# Antibody mutants against a four helix bundle protein

Our target was a four helix bundle protein. An antibody Fv met it at a site made of helical surfaces and their neighbouring loops.

The target sequence: MNHADIEGMTNSRMTNDECQSAESPVYDLEERTAAFAETVIDFVLEIDRGPVTSPLISQLVRSATSVGANYCEADDAESKKDFRHKIGLCRKEARETKYWFRMVVRAMPETKKAARSLWKEANELHLIFSKIRCSCDKA

The starting antibody: VH: QVQLVQSGAEVKKPGSSVKVSCKASGYVDTFYPLSWVRQAPGQGLEWIGGISLLLNAINYNAKFQGRVTITVDKSTTTAYMELSSLRSEDTAVYFCARSPLPGLPGGMAVWGQGTTVTVSS VL: DIQMTQSPSSLSASVGDRVTITCKASQSIGWRLAWYQQKPGKAPKFLIRAADDLDSGVPDRFSGSGSGTDFTLTISSLQPEDFATYFCQQYKRVPLTFGQGTKLEIK

The predicted pose of the binder on its target:
Amino acid sequence: MNHADIEGMTNSRMTNDECQSAESPVYDLEERTAAFAETVIDFVLEIDRGPVTSPLISQLVRSATSVGANYCEADDAESKKDFRHKIGLCRKEARETKYWFRMVVRAMPETKKAARSLWKEANELHLIFSKIRCSCDKA
Amino acid sequence: QVQLVQSGAEVKKPGSSVKVSCKASGYVDTFYPLSWVRQAPGQGLEWIGGISLLLNAINYNAKFQGRVTITVDKSTTTAYMELSSLRSEDTAVYFCARSPLPGLPGGMAVWGQGTTVTVSS
Amino acid sequence: DIQMTQSPSSLSASVGDRVTITCKASQSIGWRLAWYQQKPGKAPKFLIRAADDLDSGVPDRFSGSGSGTDFTLTISSLQPEDFATYFCQQYKRVPLTFGQGTKLEIK
């Protein structure tokens, strides 16, 4: 059932916003990167800890949360040069997050289905930040 | 270069709706955000909302939330803005505009020619 | 919401004059400010991105400066075609907001 409450002014979906179910992506990358990191945290909390998985989980969480942290810094940048640099860091962390998902799936193949959907979001974020950075160079 | 061509002028009655189109021509990239801006006679510029296909996201100015819908038809490279429950104070020229920076709310480097919407009894 | 306030609301000047228009943001917008020129019956024309970066084809008599909350558009030697209304616009945060405009009239 589509539960988007499109009455109200804030995060609710407008009645006329179409049939998007839970949420459409936000215009603001700050929220999208935060939501990604939260979902990664939920994912790793379901993984059994051990000598192999604990270090991989630590790296995955660090890189996933760093995407949004660097975006917050980019959004607060006072110059175009600093903005481009911080976007570059967002891009690098998104790419690294894809790598750590591959490592986690190798260590715990039963996580493959859940990890694949999160890997796809990391891949989209990597593409988005790549294109933003490229646009800064053209300007 | 991208050019934006808008639909023609509209005369509407209060309480009705209007749907303005904005067709992109020339070199078009789905990564550019699109905004809708209006200007009442003799007044300044007011942002209505915007859509970024790169971010797959839509934002509305809270003033219009509940009455405005922005959509894009990618196959025809045409954006639409529909404003419902029209009032006389909605009489304005409605512009679409695109930013040159993908995925950023930004400066509006390319503007449509404007669509005059007149709301009168 | 970030309010943008322009000064002056209007001004009269002669060809050849140096003209300065200011724009003040209610909170810091860093570098994310645009300037537009609009002539009656026309869409706004983009002049300056990122506070100080002229768009292609804009004459170099136009310049922008400032950061944070205080910004300035300068026309170093006014030409007849420069009589128009000028708007600043912040693009750091939605809702995107414009200054109220500055009408530049020929004296």

Every structure and outcome here was computed rather than measured, so real binding may differ. HC and LC mark the antibody's heavy and light chains, each numbered sequentially; unprefixed residues belong to the target.

At the outset, HC lay against Y27, L29, F83, I128, K131 and I132, while LC met D75, S79, K80 and F83. Each mutant was built on and compared with the best design so far, the template.

## HC F to Q at position 31 and N to L at position 59

We began with HC F31, which rested on K131, and HC N59, which rested on Y27. Against the target, the two mutations made for an unchanged binder in the prediction. Both replacements kept those partners and the leucine added V26, but the pose moved and LC A50 left K80. The template stayed.

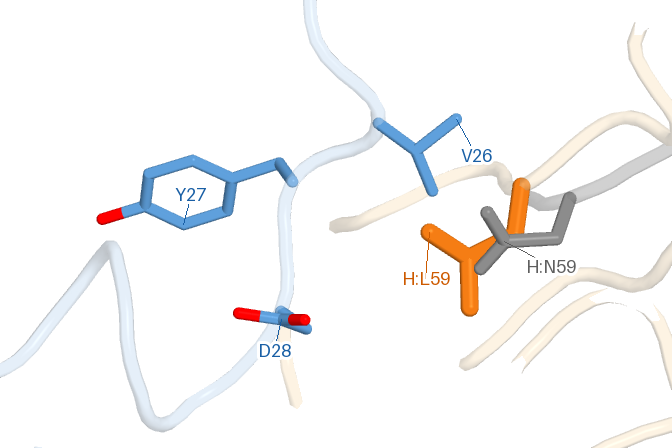
HC N to L at position 59 near V26, Y27 and D28, with the old side chain gray, the new orange and target residues blue. Only one of the repeated predictions is pictured each time, with dashes for its possible hydrogen bonds; some don't hold up in repeat predictions, and the text doesn't count them.

## HC S to L at position 52

HC S52 also lay against Y27. With leucine there, the complex was expected to form as readily, so we kept serine. In the shifted pose, leucine found no lasting partner and HC P105 left Y27, suggesting that neither contact was essential.

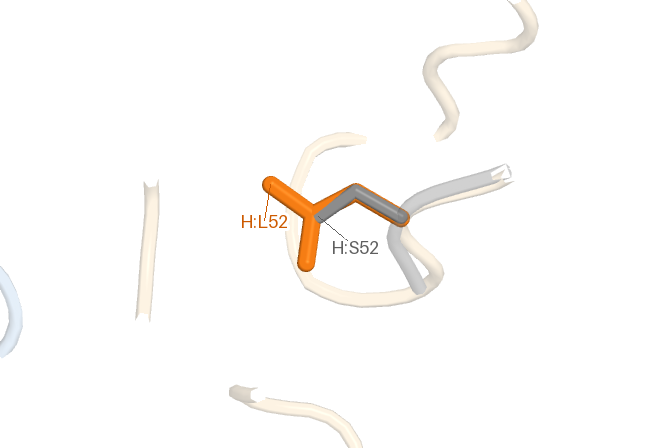
HC S to L at position 52, with the old binder overlaid on the new pose.

## HC L to F at position 54

HC L54 leaned on I128. Phenylalanine was predicted to be binding-neutral and was not retained. It reached L127 as well as I128, so this hydrophobic patch apparently accepted either side chain.

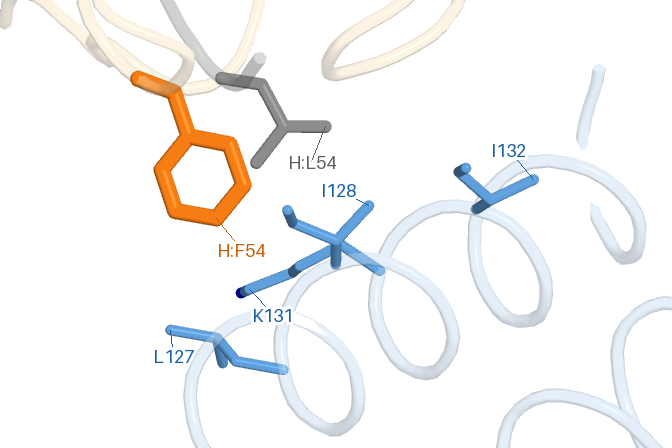
HC L to F at position 54 beside L127, I128, K131 and I132.

## HC P to I at position 105

HC P105, in CDR-H3, sat against Y27. In the isoleucine mutant, modelled binding was weaker than in the template, so proline stayed. No reliable pose emerged, leaving no contacts to interpret. Proline restricts the backbone and may have held the loop in shape.

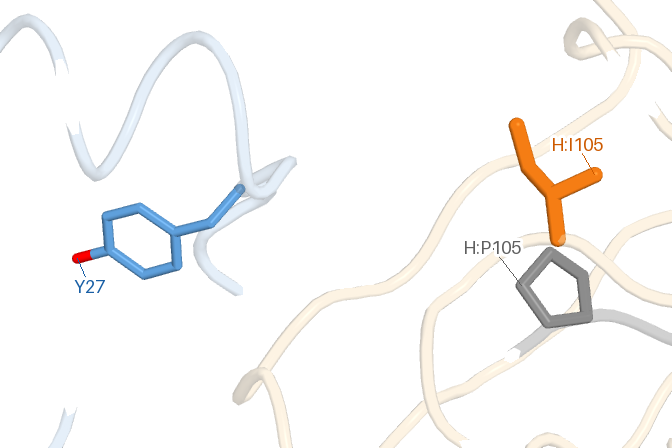
HC P to I at position 105 beside Y27.

## HC A to S at position 57

HC A57 was another neighbour of Y27. Serine made for a binder of unchanged predicted strength, and the template stood. It only grazed V26 and Y27, its hydroxyl apparently adding nothing useful.

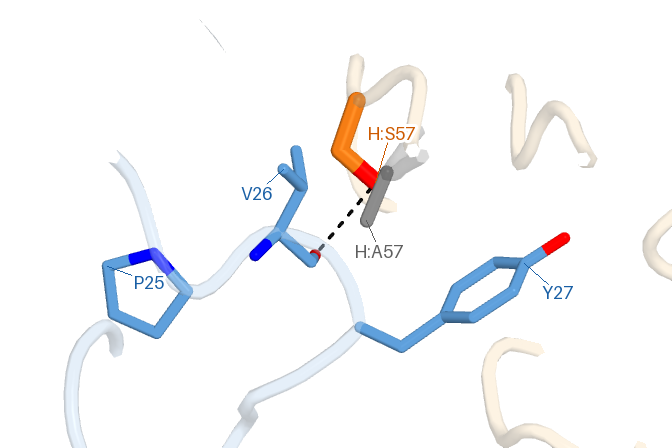
HC A to S at position 57 near P25, V26 and Y27.

## HC N to D at position 56

HC N56 had no consistent target contact. With aspartate, the complex was computed to form just as readily. The new charge found no steady partner either, while the pose moved and LC A50 lost K80. We kept asparagine.

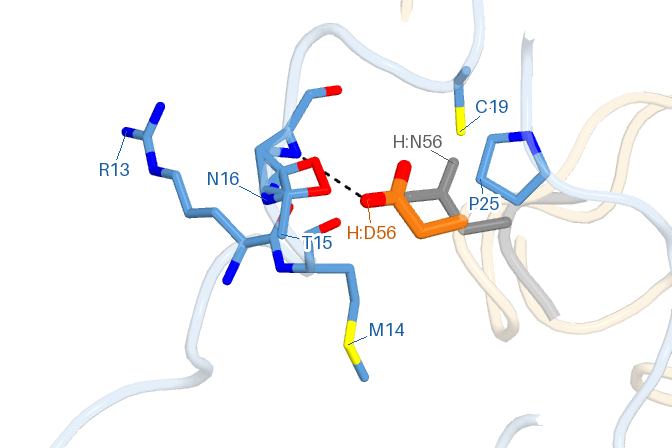
HC N to D at position 56 with nearby residues including R13, N16 and P25.

## HC L to I at position 55 and L to M at position 101

HC L55 pressed against Y27 and L29, while HC L101 just brushed S135. Together, the mutations were a predicted gain for binding and gave us a new template. In the adjusted pose, isoleucine contacted L29 and I128, and methionine skimmed S135 and C136. Bridging two hydrophobic residues may have helped, but neither mutation was tested alone.

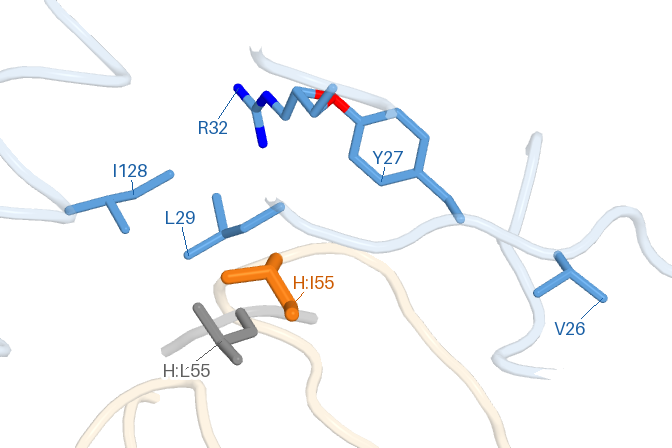
HC L to I at position 55 among V26, Y27, L29, R32 and I128.

## LC G to A at position 30

Over in CDR-L1, LC G30 scarcely reached E78. The alanine mutant's modelled bond with the target was stronger than the template's, and it was carried forward.

Alanine settled against E78 as the pose shifted. K80 gained a hydrogen bond from the LC A50 backbone and a salt bridge with LC D52, although LC R32 lost its bridge to D75. The methyl group may have filled a gap or steadied the loop.

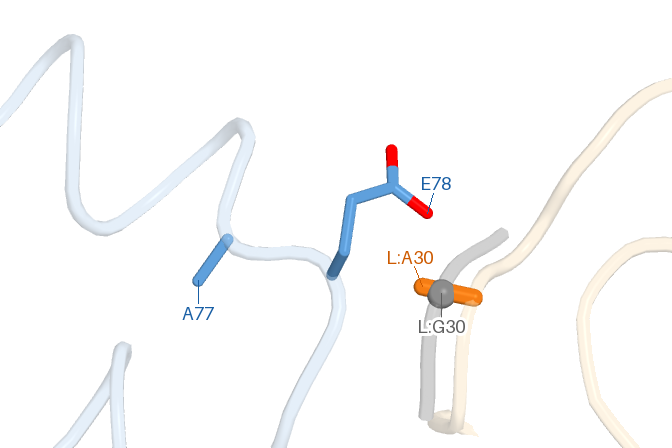
LC G to A at position 30 beside A77 and E78.

## HC M to S at position 101 and LC A to G at position 30

HC M101 lightly touched F83, I132, S135 and C136, and LC A30 rested on E78. This pair made for a worse predicted binder and was dropped.

Serine lay against S135, while glycine only grazed A77 and E78. The pose moved, K80 lost its two recent bonds, and LC R32 regained its D75 bridge. Undoing the alanine plausibly contributed, though serine's share remained unknown.

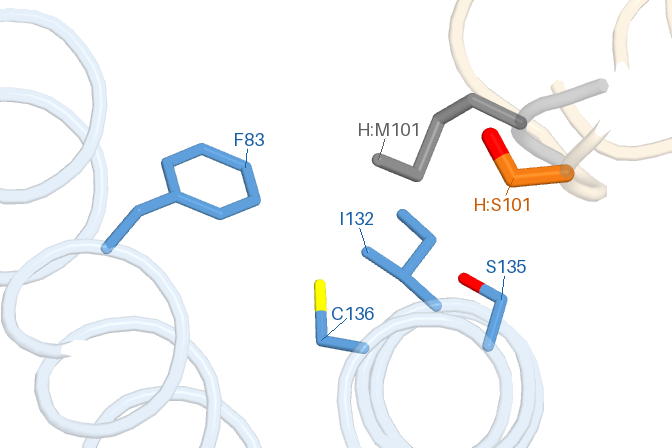
HC M to S at position 101 near F83, I132, S135 and C136.

## HC F to D at position 31

We returned to HC F31, still lying against K131. With aspartate there, the complex was expected to form more readily, and this became the template. Aspartate preserved the packing and added a salt bridge to K131. Recall that uncharged glutamine, albeit in a double mutant, had brought no gain. Complementary charge was the likely difference.

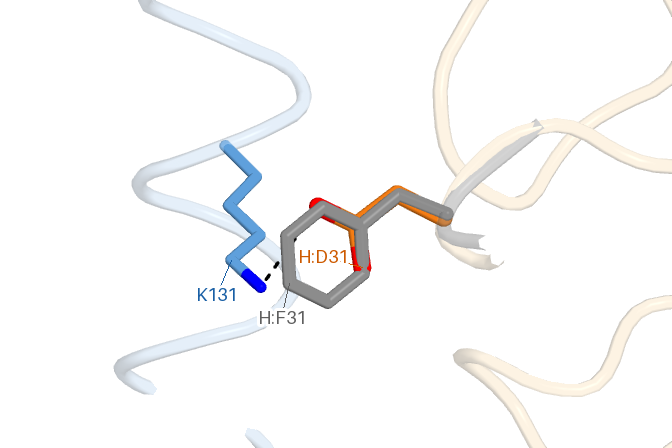
HC F to D at position 31 beside K131, with the old binder overlaid on the new pose.

## LC A to R at position 30 and R to L at position 32

LC A30 contacted E78, while LC R32 lay on F83 and hydrogen-bonded to the backbone of A74 and D75. The double mutation was a predicted loss for binding, so the template held.

The new arginine bonded to the backbone of D75 and A77, but leucine had no stable contact. The altered pose added backbone hydrogen bonds from HC I51 to Y27 and LC V94 to S24, and broke a salt bridge between LC R93 and D75. Perhaps these gains could not replace the original arginine's contacts, but the two mutations' effects were not separated.

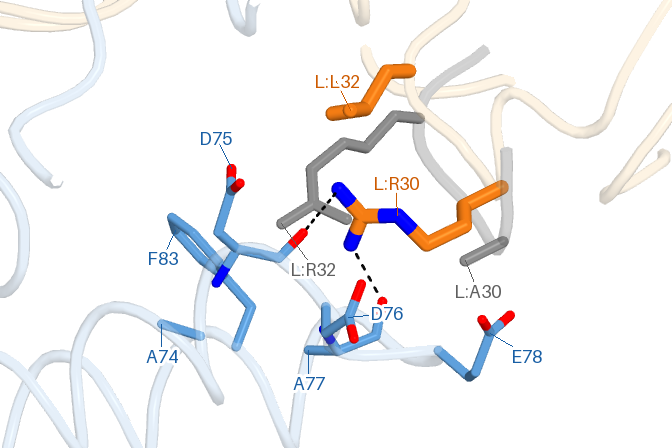
LC A to R at position 30 and R to L at position 32, with A74 through E78 and F83.

## LC W to N at position 31

LC W31 spread across E78, S79, K80 and F83 and hydrogen-bonded to the S79 backbone. In the asparagine mutant, computed binding was far weaker than in the template, so tryptophan stayed.

Asparagine retained only E78. In the changed pose, LC R32 bonded to the A77 backbone, LC S67 bonded to E78 and LC D53 leaned on K80, while LC D52 lost its K80 bridge. A small amide probably could not replace the broad indole surface.

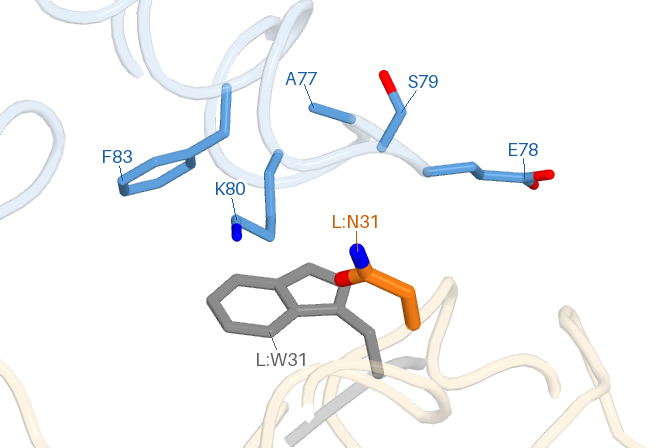
LC W to N at position 31, with A77 through K80 and F83.

## HC L to T at position 104

HC L104 nestled against L29 and I132. Threonine made for a worse binder in the model and was set aside. It merely brushed Y71, and as the pose moved, HC N59 and HC P105 left Y27 and LC R32 left F83. It was probably too short and polar for this hydrophobic spot.

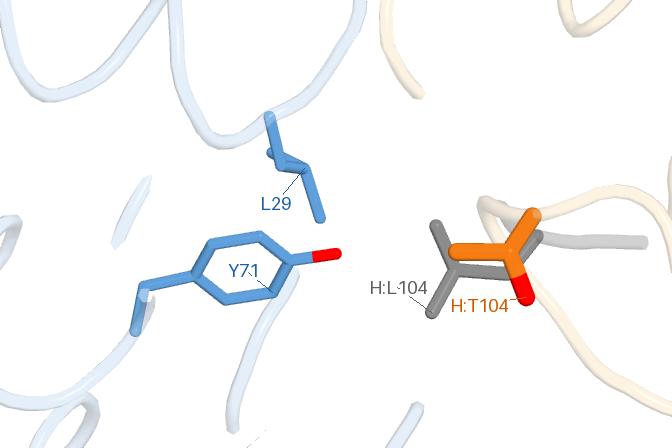
HC L to T at position 104 near L29 and Y71, with the old binder overlaid on the new pose.

## LC V to L at position 94

LC V94, in CDR-L3, made glancing contact with S24, P25 and Y27. With leucine, the complex was predicted to form more readily, and we kept it.

Leucine itself only grazed Y27, which hardly explained the gain. The accompanying shift in pose may have mattered: HC I55 reached D28 and HC N56 formed a backbone-to-backbone hydrogen bond with V26, although HC P105 left Y27.

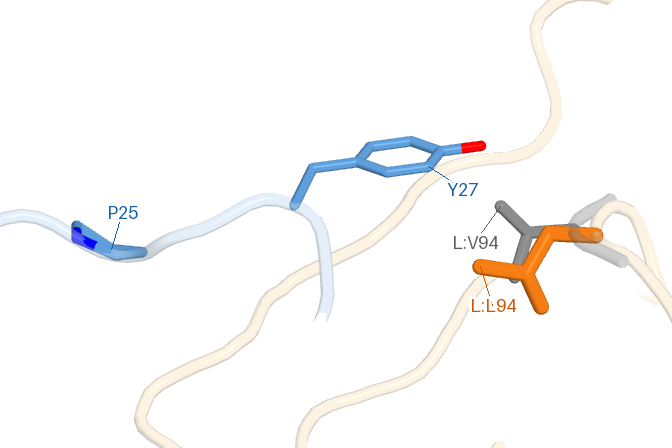
LC V to L at position 94 beside P25 and Y27.

## The resulting design and the target's preferences

That mutant was the best overall, with a confidently modelled interface and far better predicted binding than the start. On HC it carried F to D at position 31, L to I at position 55 and L to M at position 101. On LC it carried G to A at position 30 and V to L at position 94.

Its sequence: VH: QVQLVQSGAEVKKPGSSVKVSCKASGYVDTDYPLSWVRQAPGQGLEWIGGISLLINAINYNAKFQGRVTITVDKSTTTAYMELSSLRSEDTAVYFCARSPMPGLPGGMAVWGQGTTVTVSS VL: DIQMTQSPSSLSASVGDRVTITCKASQSIAWRLAWYQQKPGKAPKFLIRAADDLDSGVPDRFSGSGSGTDFTLTISSLQPEDFATYFCQQYKRLPLTFGQGTKLEIK

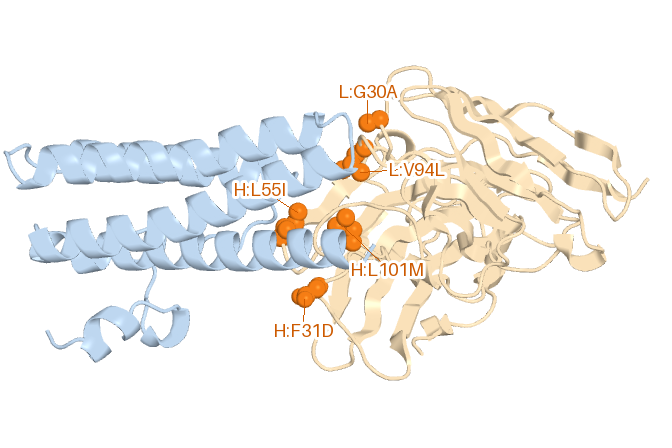
The final complex, with the target pale blue, the binder pale orange and side chains differing from the start as orange spheres.

So what did this target want? The predictions favored a broad aromatic at LC 31, covering S79, K80 and F83, and hydrophobic side chains at HC 54, 55 and 104 against the patch of L29, I128 and I132. Around these they favored complementary charges: aspartates at HC 31 for K131 and at LC 52 and 53 for K80, with arginines at LC 32 and 93 facing D75 and D76. HC 56 through 59 held the loop from E23 to Y27, while alanine suited LC 30 and leucine LC 94.

Extra bulk at HC 52 or 54 brought no predicted benefit. The changes to avoid, judging by these models, were small polar residues at LC 31 or HC 104, isoleucine in place of HC P105 and, less certainly, giving up LC R32.